# Reading the acidic loop of a Rhodococcus BON domain

One glutamate in a loop of this target faces two arginines at once, one from each chain of the antibody beside it. Around that charged spot lie a greasy pocket, a run of helix and more acidic residues. The question throughout is which side chains suit each of these places.

The target is a BON domain-containing protein from Rhodococcus, and the sequence here may be only one domain of it. The binder is an antibody Fv, with a heavy chain (HC) and a light chain (LC). Every structure and every outcome described below is computed, not measured, so whether any of these designs really binds is unknown. Residues are numbered sequentially along each chain shown.

Target sequence: MEFESRLPQYVVAHIRRVFAEDPRTSELGVRVSIRGETVHLSGEVSTQHRKHELESIVAEIYPDVQVHNDIHVVSSAEPQPECEDLT

Starting design: VH: EVQLVESGAEVKKPGASVKVSCKASGYNFTKYNMHWVRQAPGQRLEWMGWISPQIDLPKYSQKFQDRVTITRDTSASTAYMELSSLRSEDTAIYYCARLNSGSRSSSGSRGSSYLDYWGQGTLVTVSS VL: QSALTQPASVSGSPGQSITISCTGTSSDIGDNNRISWFQQHPGKAPKLMLYDVSKRPSGVSSRFSGSKSGNTASLTISGLQAEDEADYYCSSRKGFGAVVFGGGTKLTVL

The glutamate is target E37, held in the starting model by salt bridges from HC R110 and LC R34. Both arginines also reach target D64, as does LC R93. LC F96 fills the greasy pocket formed by target V11, I34, Y62 and V65. On the heavy chain, K31 and Q54 meet target E60, N33 bonds to the backbone of I61, and W50 rests against Y62. L57 lies against H14 on a target helix. This starting design is the first incumbent, and each trial is compared with the incumbent of its moment.

## Trial 1: HC Q54→E

Problem: What happens when the neutral glutamine at HC Q54, in CDR-H2, becomes a negatively charged glutamate?

Solution: The change scores far below the incumbent, which stays in place. Q54 had a hydrogen bond to target E60. With E54 the model settles on no reliable placement, so no new contacts can be read. A likely reason is charge: E54 would bring a second negative group towards an acidic target residue.

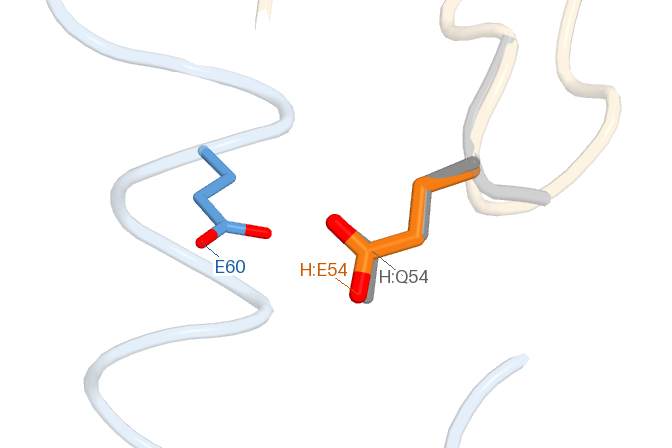
Close-up of HC Q54→E laid onto the earlier design's pose, with the old side chain gray, the new one orange and target E60 blue. Only one of the repeated predictions is pictured each time, with dashes for its possible hydrogen bonds; the text follows the consensus of the predictions, so the two can differ.

## Trial 2: HC Q54→E with HC G111→P

Problem: Does the same glutamate fare differently when HC G111, in CDR-H3, becomes proline at the same time?

Solution: This pair also lands far below the incumbent, and neither change is kept. Q54 again gives up its bond to target E60, while G111 had no steady target contact to lose. The binding pose is once more too uncertain to interpret. Since Q54→E does as badly alone, the trial cannot show what proline contributes.

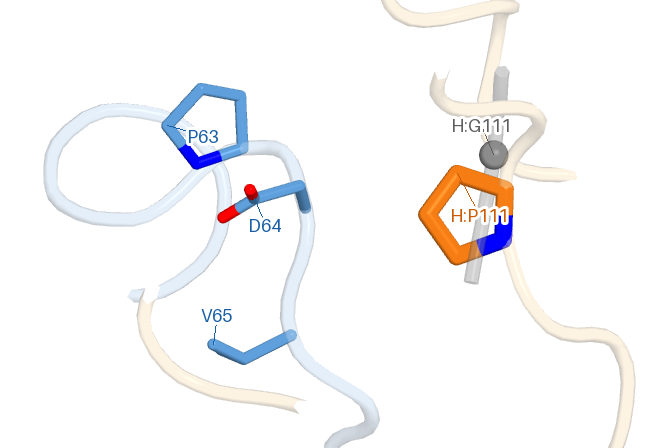
Close-up of HC G111→P near target P63, D64 and V65.

## Trial 3: LC F96→L

Problem: Can a smaller greasy side chain, leucine, replace the aromatic ring of LC F96 in CDR-L3?

Solution: No; the score drops far below the incumbent, and phenylalanine stays. F96 packed against target V11, I34, Y62 and V65, a largely hydrophobic group. L96 gives no dependable pose in which to look for replacements. Leucine is still hydrophobic, so the loss probably reflects its smaller size or its missing ring.

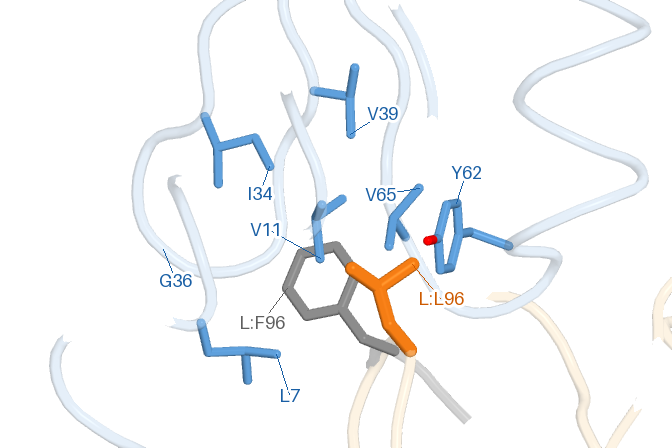
Close-up of LC F96→L laid onto the earlier design's pose, among target residues including V11, I34, Y62 and V65.

## Trial 4: HC N33→Q with HC P58→T

Problem: What if HC N33, in CDR-H1, gains a longer side chain with the same amide group, while HC P58, in CDR-H2, becomes the polar threonine?

Solution: Together they score below the incumbent, so both are dropped. Yet Q33 keeps the hydrogen bond that N33 made to the backbone of target I61. P58 had no steady contact, and T58 only grazes target H14. These contacts don't explain the loss, and the trial does not say which change is responsible.

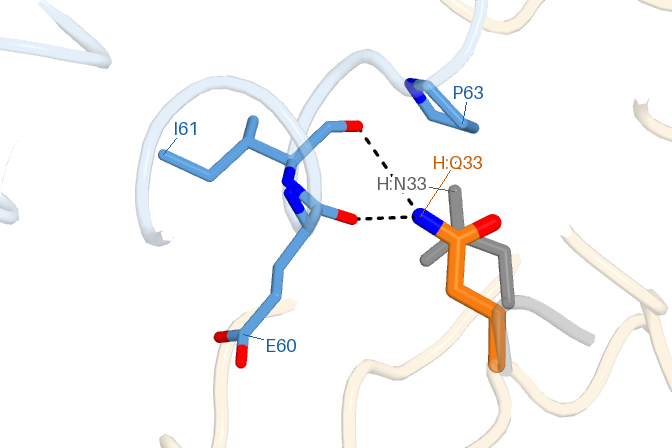
Close-up of HC N33→Q near target E60, I61 and P63.

## Trial 5: HC N33→Q with HC L57→W

Problem: What if Q33 returns, this time beside a large aromatic tryptophan in place of HC L57 in CDR-H2?

Solution: This pair scores far above the incumbent and replaces it, so Q33 and W57 are both carried forward. Q33 again bonds to the backbone of target I61. L57 had touched only H14, whereas W57 packs on Y10, A13, H14 and R17 and hydrogen-bonds to Y10. Nearby, HC W50 and S52 gain contacts with H14, though LC R93 no longer packs on D64. Tryptophan's larger surface is a plausible source of the gain, but the two changes were not separated.

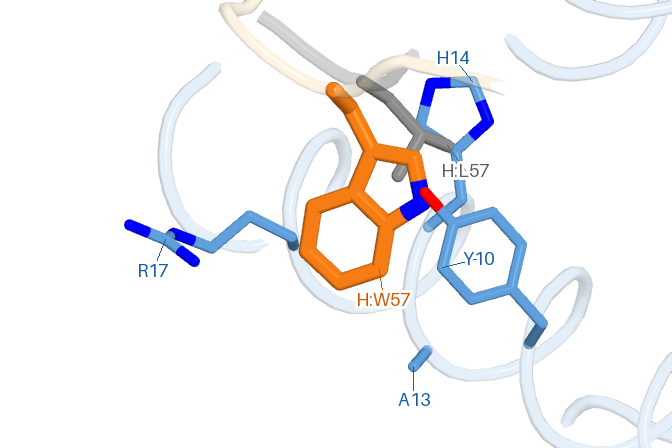
Close-up of HC L57→W, the old binder laid onto the new pose, with target Y10, A13, H14 and R17.

## Trial 6: HC Q54→K

Problem: HC Q54 has been tried with a negative charge; what does a positive one do?

Solution: Lysine scores above the incumbent and becomes part of it. In the previous model Q54 hydrogen-bonded to target E60 and packed on I61. K54 forms a salt bridge with E60 and packs on V18, E60 and I61. Opposite charges attract, which probably explains why lysine does better here than neutral glutamine, and glutamate worse.

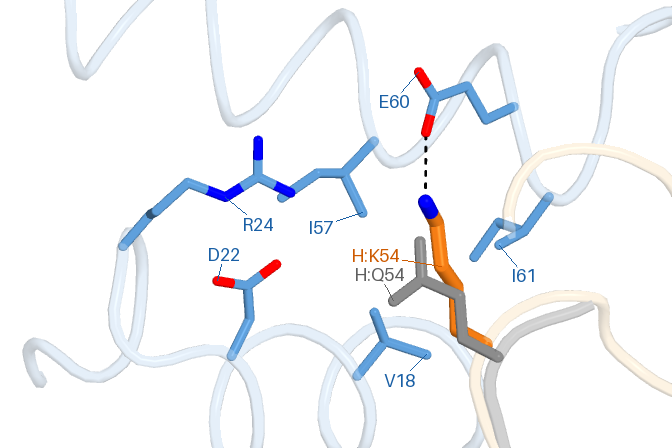
Close-up of HC Q54→K with target residues including V18, E60 and I61.

## Trial 7: HC S52→T with HC G108→H

Problem: Can HC S52, in CDR-H2, take one more methyl group while HC G108, in CDR-H3, takes on a whole histidine side chain?

Solution: The pair falls far below the incumbent, which remains unchanged. S52 had packed on target H14 and hydrogen-bonded to it; T52 merely brushes I61. The backbone of G108 had bonded to E55 and to the backbone of V67. H108 has a backbone bond to Q66 instead, and packs on H68. LC F96 gains V39, but HC K31, P53 and K54 each lose a packing contact. Added bulk may be the trouble, though at which position is unresolved.

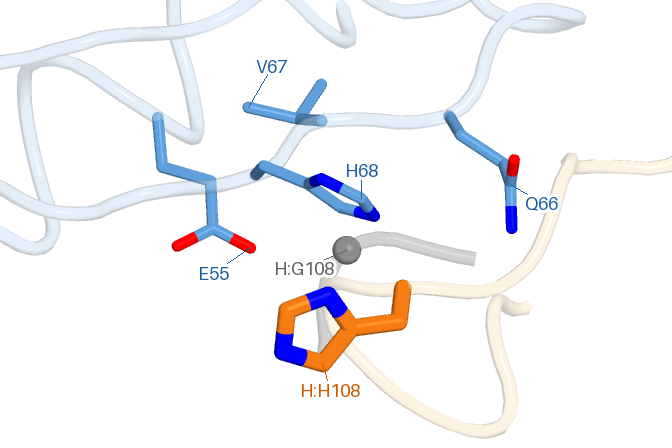
Close-up of HC G108→H with target E55, Q66, V67 and H68.

## Trial 8: HC K59→V

Problem: Does HC K59, in CDR-H2, need its long charged side chain, or will a compact greasy valine serve?

Solution: The result is about level with the incumbent, and K59 is retained. The lysine makes only light contact with target F3, L7 and Y10, while V59 packs on F3. A hydrophobic side chain beside a phenylalanine is reasonable chemistry, but it brings no clear predicted advantage.

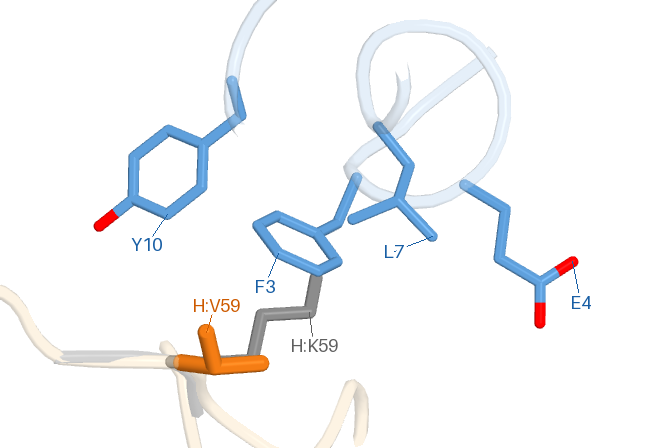
Close-up of HC K59→V near target F3, E4, L7 and Y10.

## Trial 9: HC S107→T with LC R93→K

Problem: What do two conservative changes do together, threonine for HC S107 in CDR-H3 and lysine for LC R93 in CDR-L3?

Solution: They make little difference: the score matches the incumbent's closely, and neither change is adopted. S107 had a hydrogen bond to target E55 that T107 reduces to a light touch. K93 preserves the salt bridge with D64, as expected of another positive side chain. LC F96 also picks up V39. Any separate effects could be cancelling out.

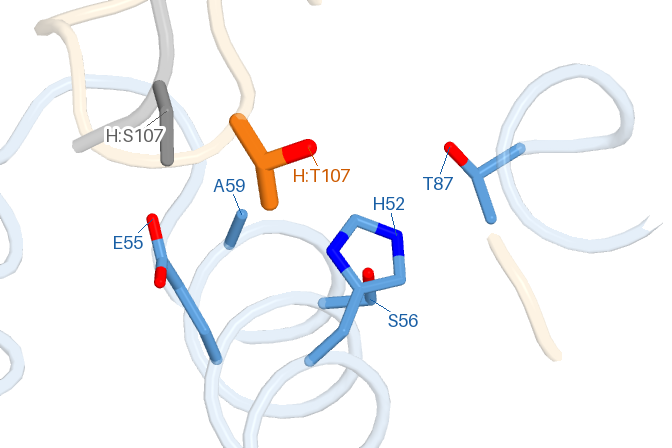
Close-up of HC S107→T with target residues including E55, S56 and A59.

## Trial 10: HC P53→K

Problem: Would another lysine help in CDR-H2, this time replacing HC P53?

Solution: It scores below the incumbent, and the proline stays. P53 packed on target I61; K53 instead packs on E60 and hydrogen-bonds to its backbone. HC K59 gains Y10 and HC Q62 gains F3. Against that, HC K31 no longer packs on E60, HC L99 loses P63, and LC R34 loses its salt bridge with D64. One possible reason is that E60 already has K31 and K54, so a third positive charge adds little but repulsion among the lysines.

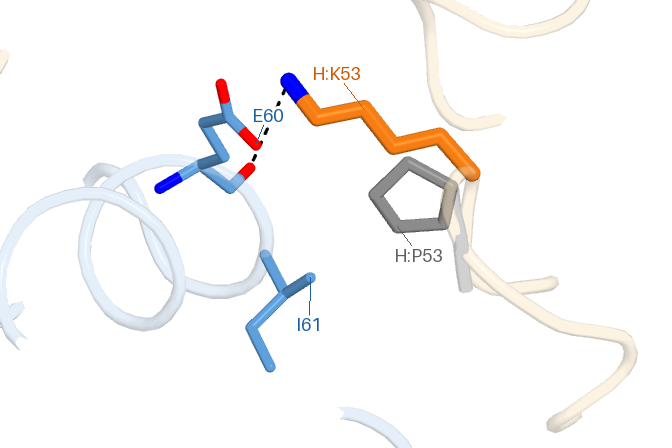
Close-up of HC P53→K with target E60 and I61.

## Trial 11: HC S113→H

Problem: Can the small serine at HC S113, in CDR-H3, be exchanged for a histidine ring?

Solution: The score is far below the incumbent's, and S113 remains. That serine hydrogen-bonded to target D64 and packed on it. H113 yields no pose firm enough to read. Histidine can also form hydrogen bonds, so its greater size is the likelier problem.

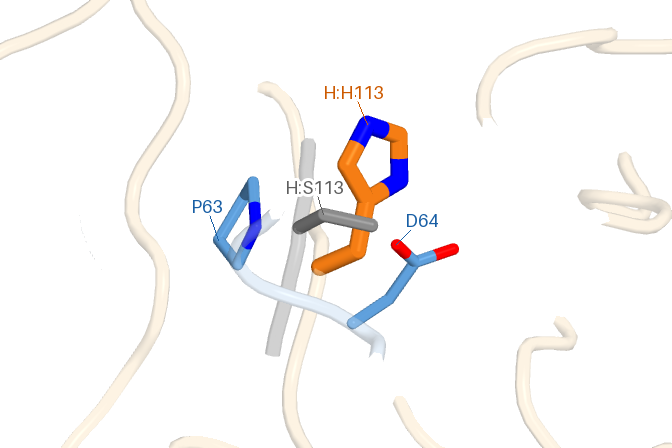
Close-up of HC S113→H near target P63 and D64.

## Trial 12: HC W57→F

Problem: Is tryptophan itself needed at HC W57, or would a smaller aromatic ring do?

Solution: Phenylalanine performs about as well as the incumbent, which keeps its tryptophan. F57 still packs on target Y10, A13, H14 and R17, and only the side chain's hydrogen bond to Y10 disappears. HC K59 now packs on Y10 and bonds to it through its backbone. Aromatic packing therefore appears to matter more here than that one hydrogen bond.

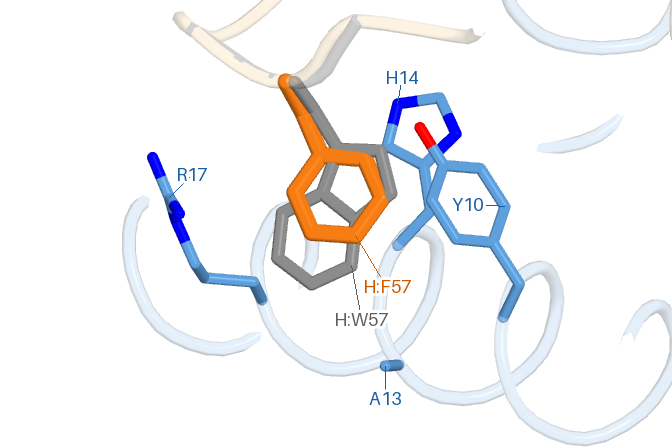
Close-up of HC W57→F with target Y10, A13, H14 and R17.

## Trial 13: HC L99→M with HC R104→K

Problem: Two more conservative swaps in CDR-H3: can methionine stand in for HC L99 while lysine stands in for HC R104?

Solution: The double change scores far below the incumbent and is not kept. L99 packed on target P63. R104 packed on A59 and hydrogen-bonded to the backbones of P63 and V65. No trustworthy pose emerges for the pair. Lysine keeps the charge but offers fewer hydrogen bonds than arginine, which may matter here; still, the methionine cannot be ruled out as a cause.

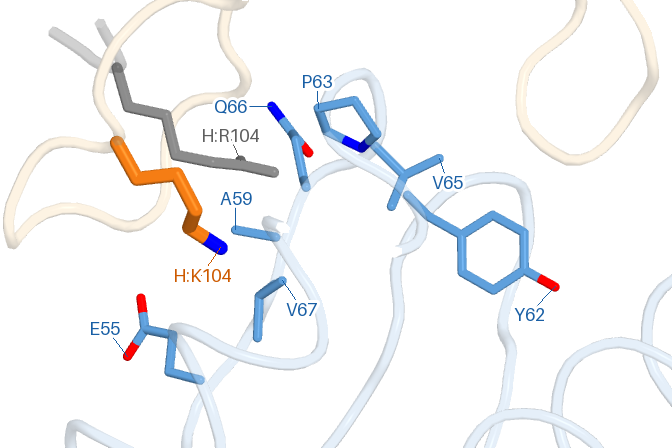
Close-up of HC R104→K with target residues including A59, P63 and V65.

## Trial 14: HC R110→Y with LC K94→M

Problem: What if two positive side chains become uncharged, with tyrosine at HC R110 in CDR-H3 and methionine at LC K94 in CDR-L3?

Solution: The score falls far below the incumbent, which stands. R110 had a salt bridge with target E37 and packed on D64 and V65, while K94 only skimmed E37 and D64. The altered design has no settled pose. Removing positive charge beside two acidic residues is a likely cause, with R110 having more contacts to lose, but the pair was not split.

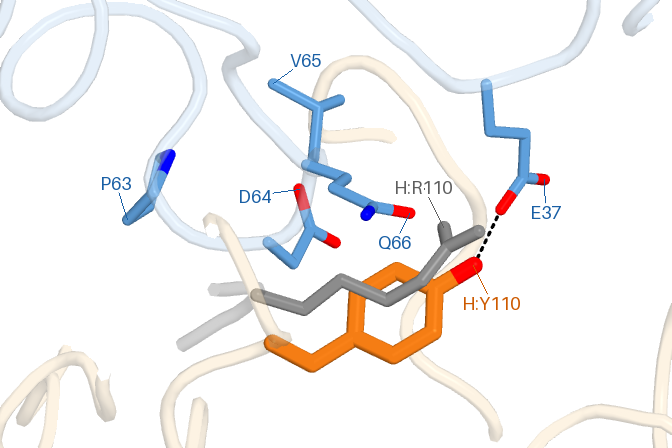
Close-up of HC R110→Y with target residues including E37, D64 and V65.

## Trial 15: HC W50→N

Problem: Can HC W50, in CDR-H2, give way to a small polar asparagine?

Solution: This change scores far below the incumbent, so W50 stays. The tryptophan packed on target H14 and Y62; N50 has no steady contact, and the whole pose shifts. HC Q33 gains P63, I55 gains I61, and S52 bonds to the backbone of E60. S52 loses H14, however, and K31 no longer packs on E60. Asparagine probably has too little surface to replace the large aromatic ring.

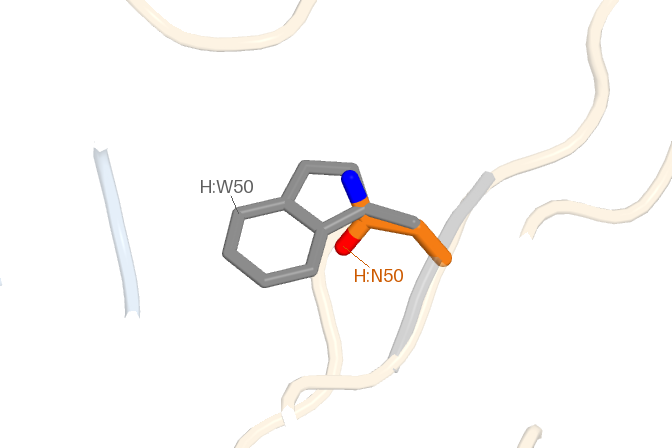
Close-up of HC W50→N, the old binder laid onto the new pose, with no target residues drawn.

## The overall best

The best design is the incumbent set by HC Q54→K. It carries three changes from the start, all in the heavy chain: N33→Q, L57→W and Q54→K. Its score is far above the starting design's, and its predicted interface is confident.

Final design: VH: EVQLVESGAEVKKPGASVKVSCKASGYNFTKYQMHWVRQAPGQRLEWMGWISPKIDWPKYSQKFQDRVTITRDTSASTAYMELSSLRSEDTAIYYCARLNSGSRSSSGSRGSSYLDYWGQGTLVTVSS VL: QSALTQPASVSGSPGQSITISCTGTSSDIGDNNRISWFQQHPGKAPKLMLYDVSKRPSGVSSRFSGSKSGNTASLTISGLQAEDEADYYCSSRKGFGAVVFGGGTKLTVL

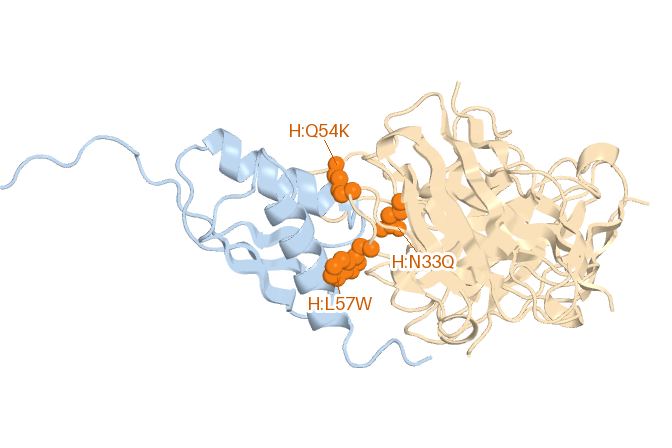
The whole final complex, target pale blue and binder pale orange, with the side chains that differ from the start shown as orange spheres.

## What this target wants from a binder

The predictions favor positive charge over the target's acidic residues. Lysine at HC 54 suits E60, where glutamine is weaker and glutamate much worse. But charge has its place: lysine at HC 53, where proline packs on I61, is disfavored. Arginine at HC 110 is the prudent choice opposite E37, and arginine at HC 104 beside A59, P63 and V65, though both were tested only alongside other changes. At LC 93, lysine appears able to replace arginine opposite D64.

Large aromatic side chains suit the helix and the pocket. HC 57 accepts tryptophan or phenylalanine against Y10, A13, H14 and R17. HC 50 favors tryptophan over asparagine, and LC 96 favors phenylalanine over leucine.

Elsewhere, small is safer. Serine at HC 113 is preferred to histidine beside D64, and keeping serine at HC 52 and glycine at HC 108 is sensible, although those two were altered only together. HC 59 is tolerant. Glutamine at HC 33 works within the best design, but its own contribution remains unknown.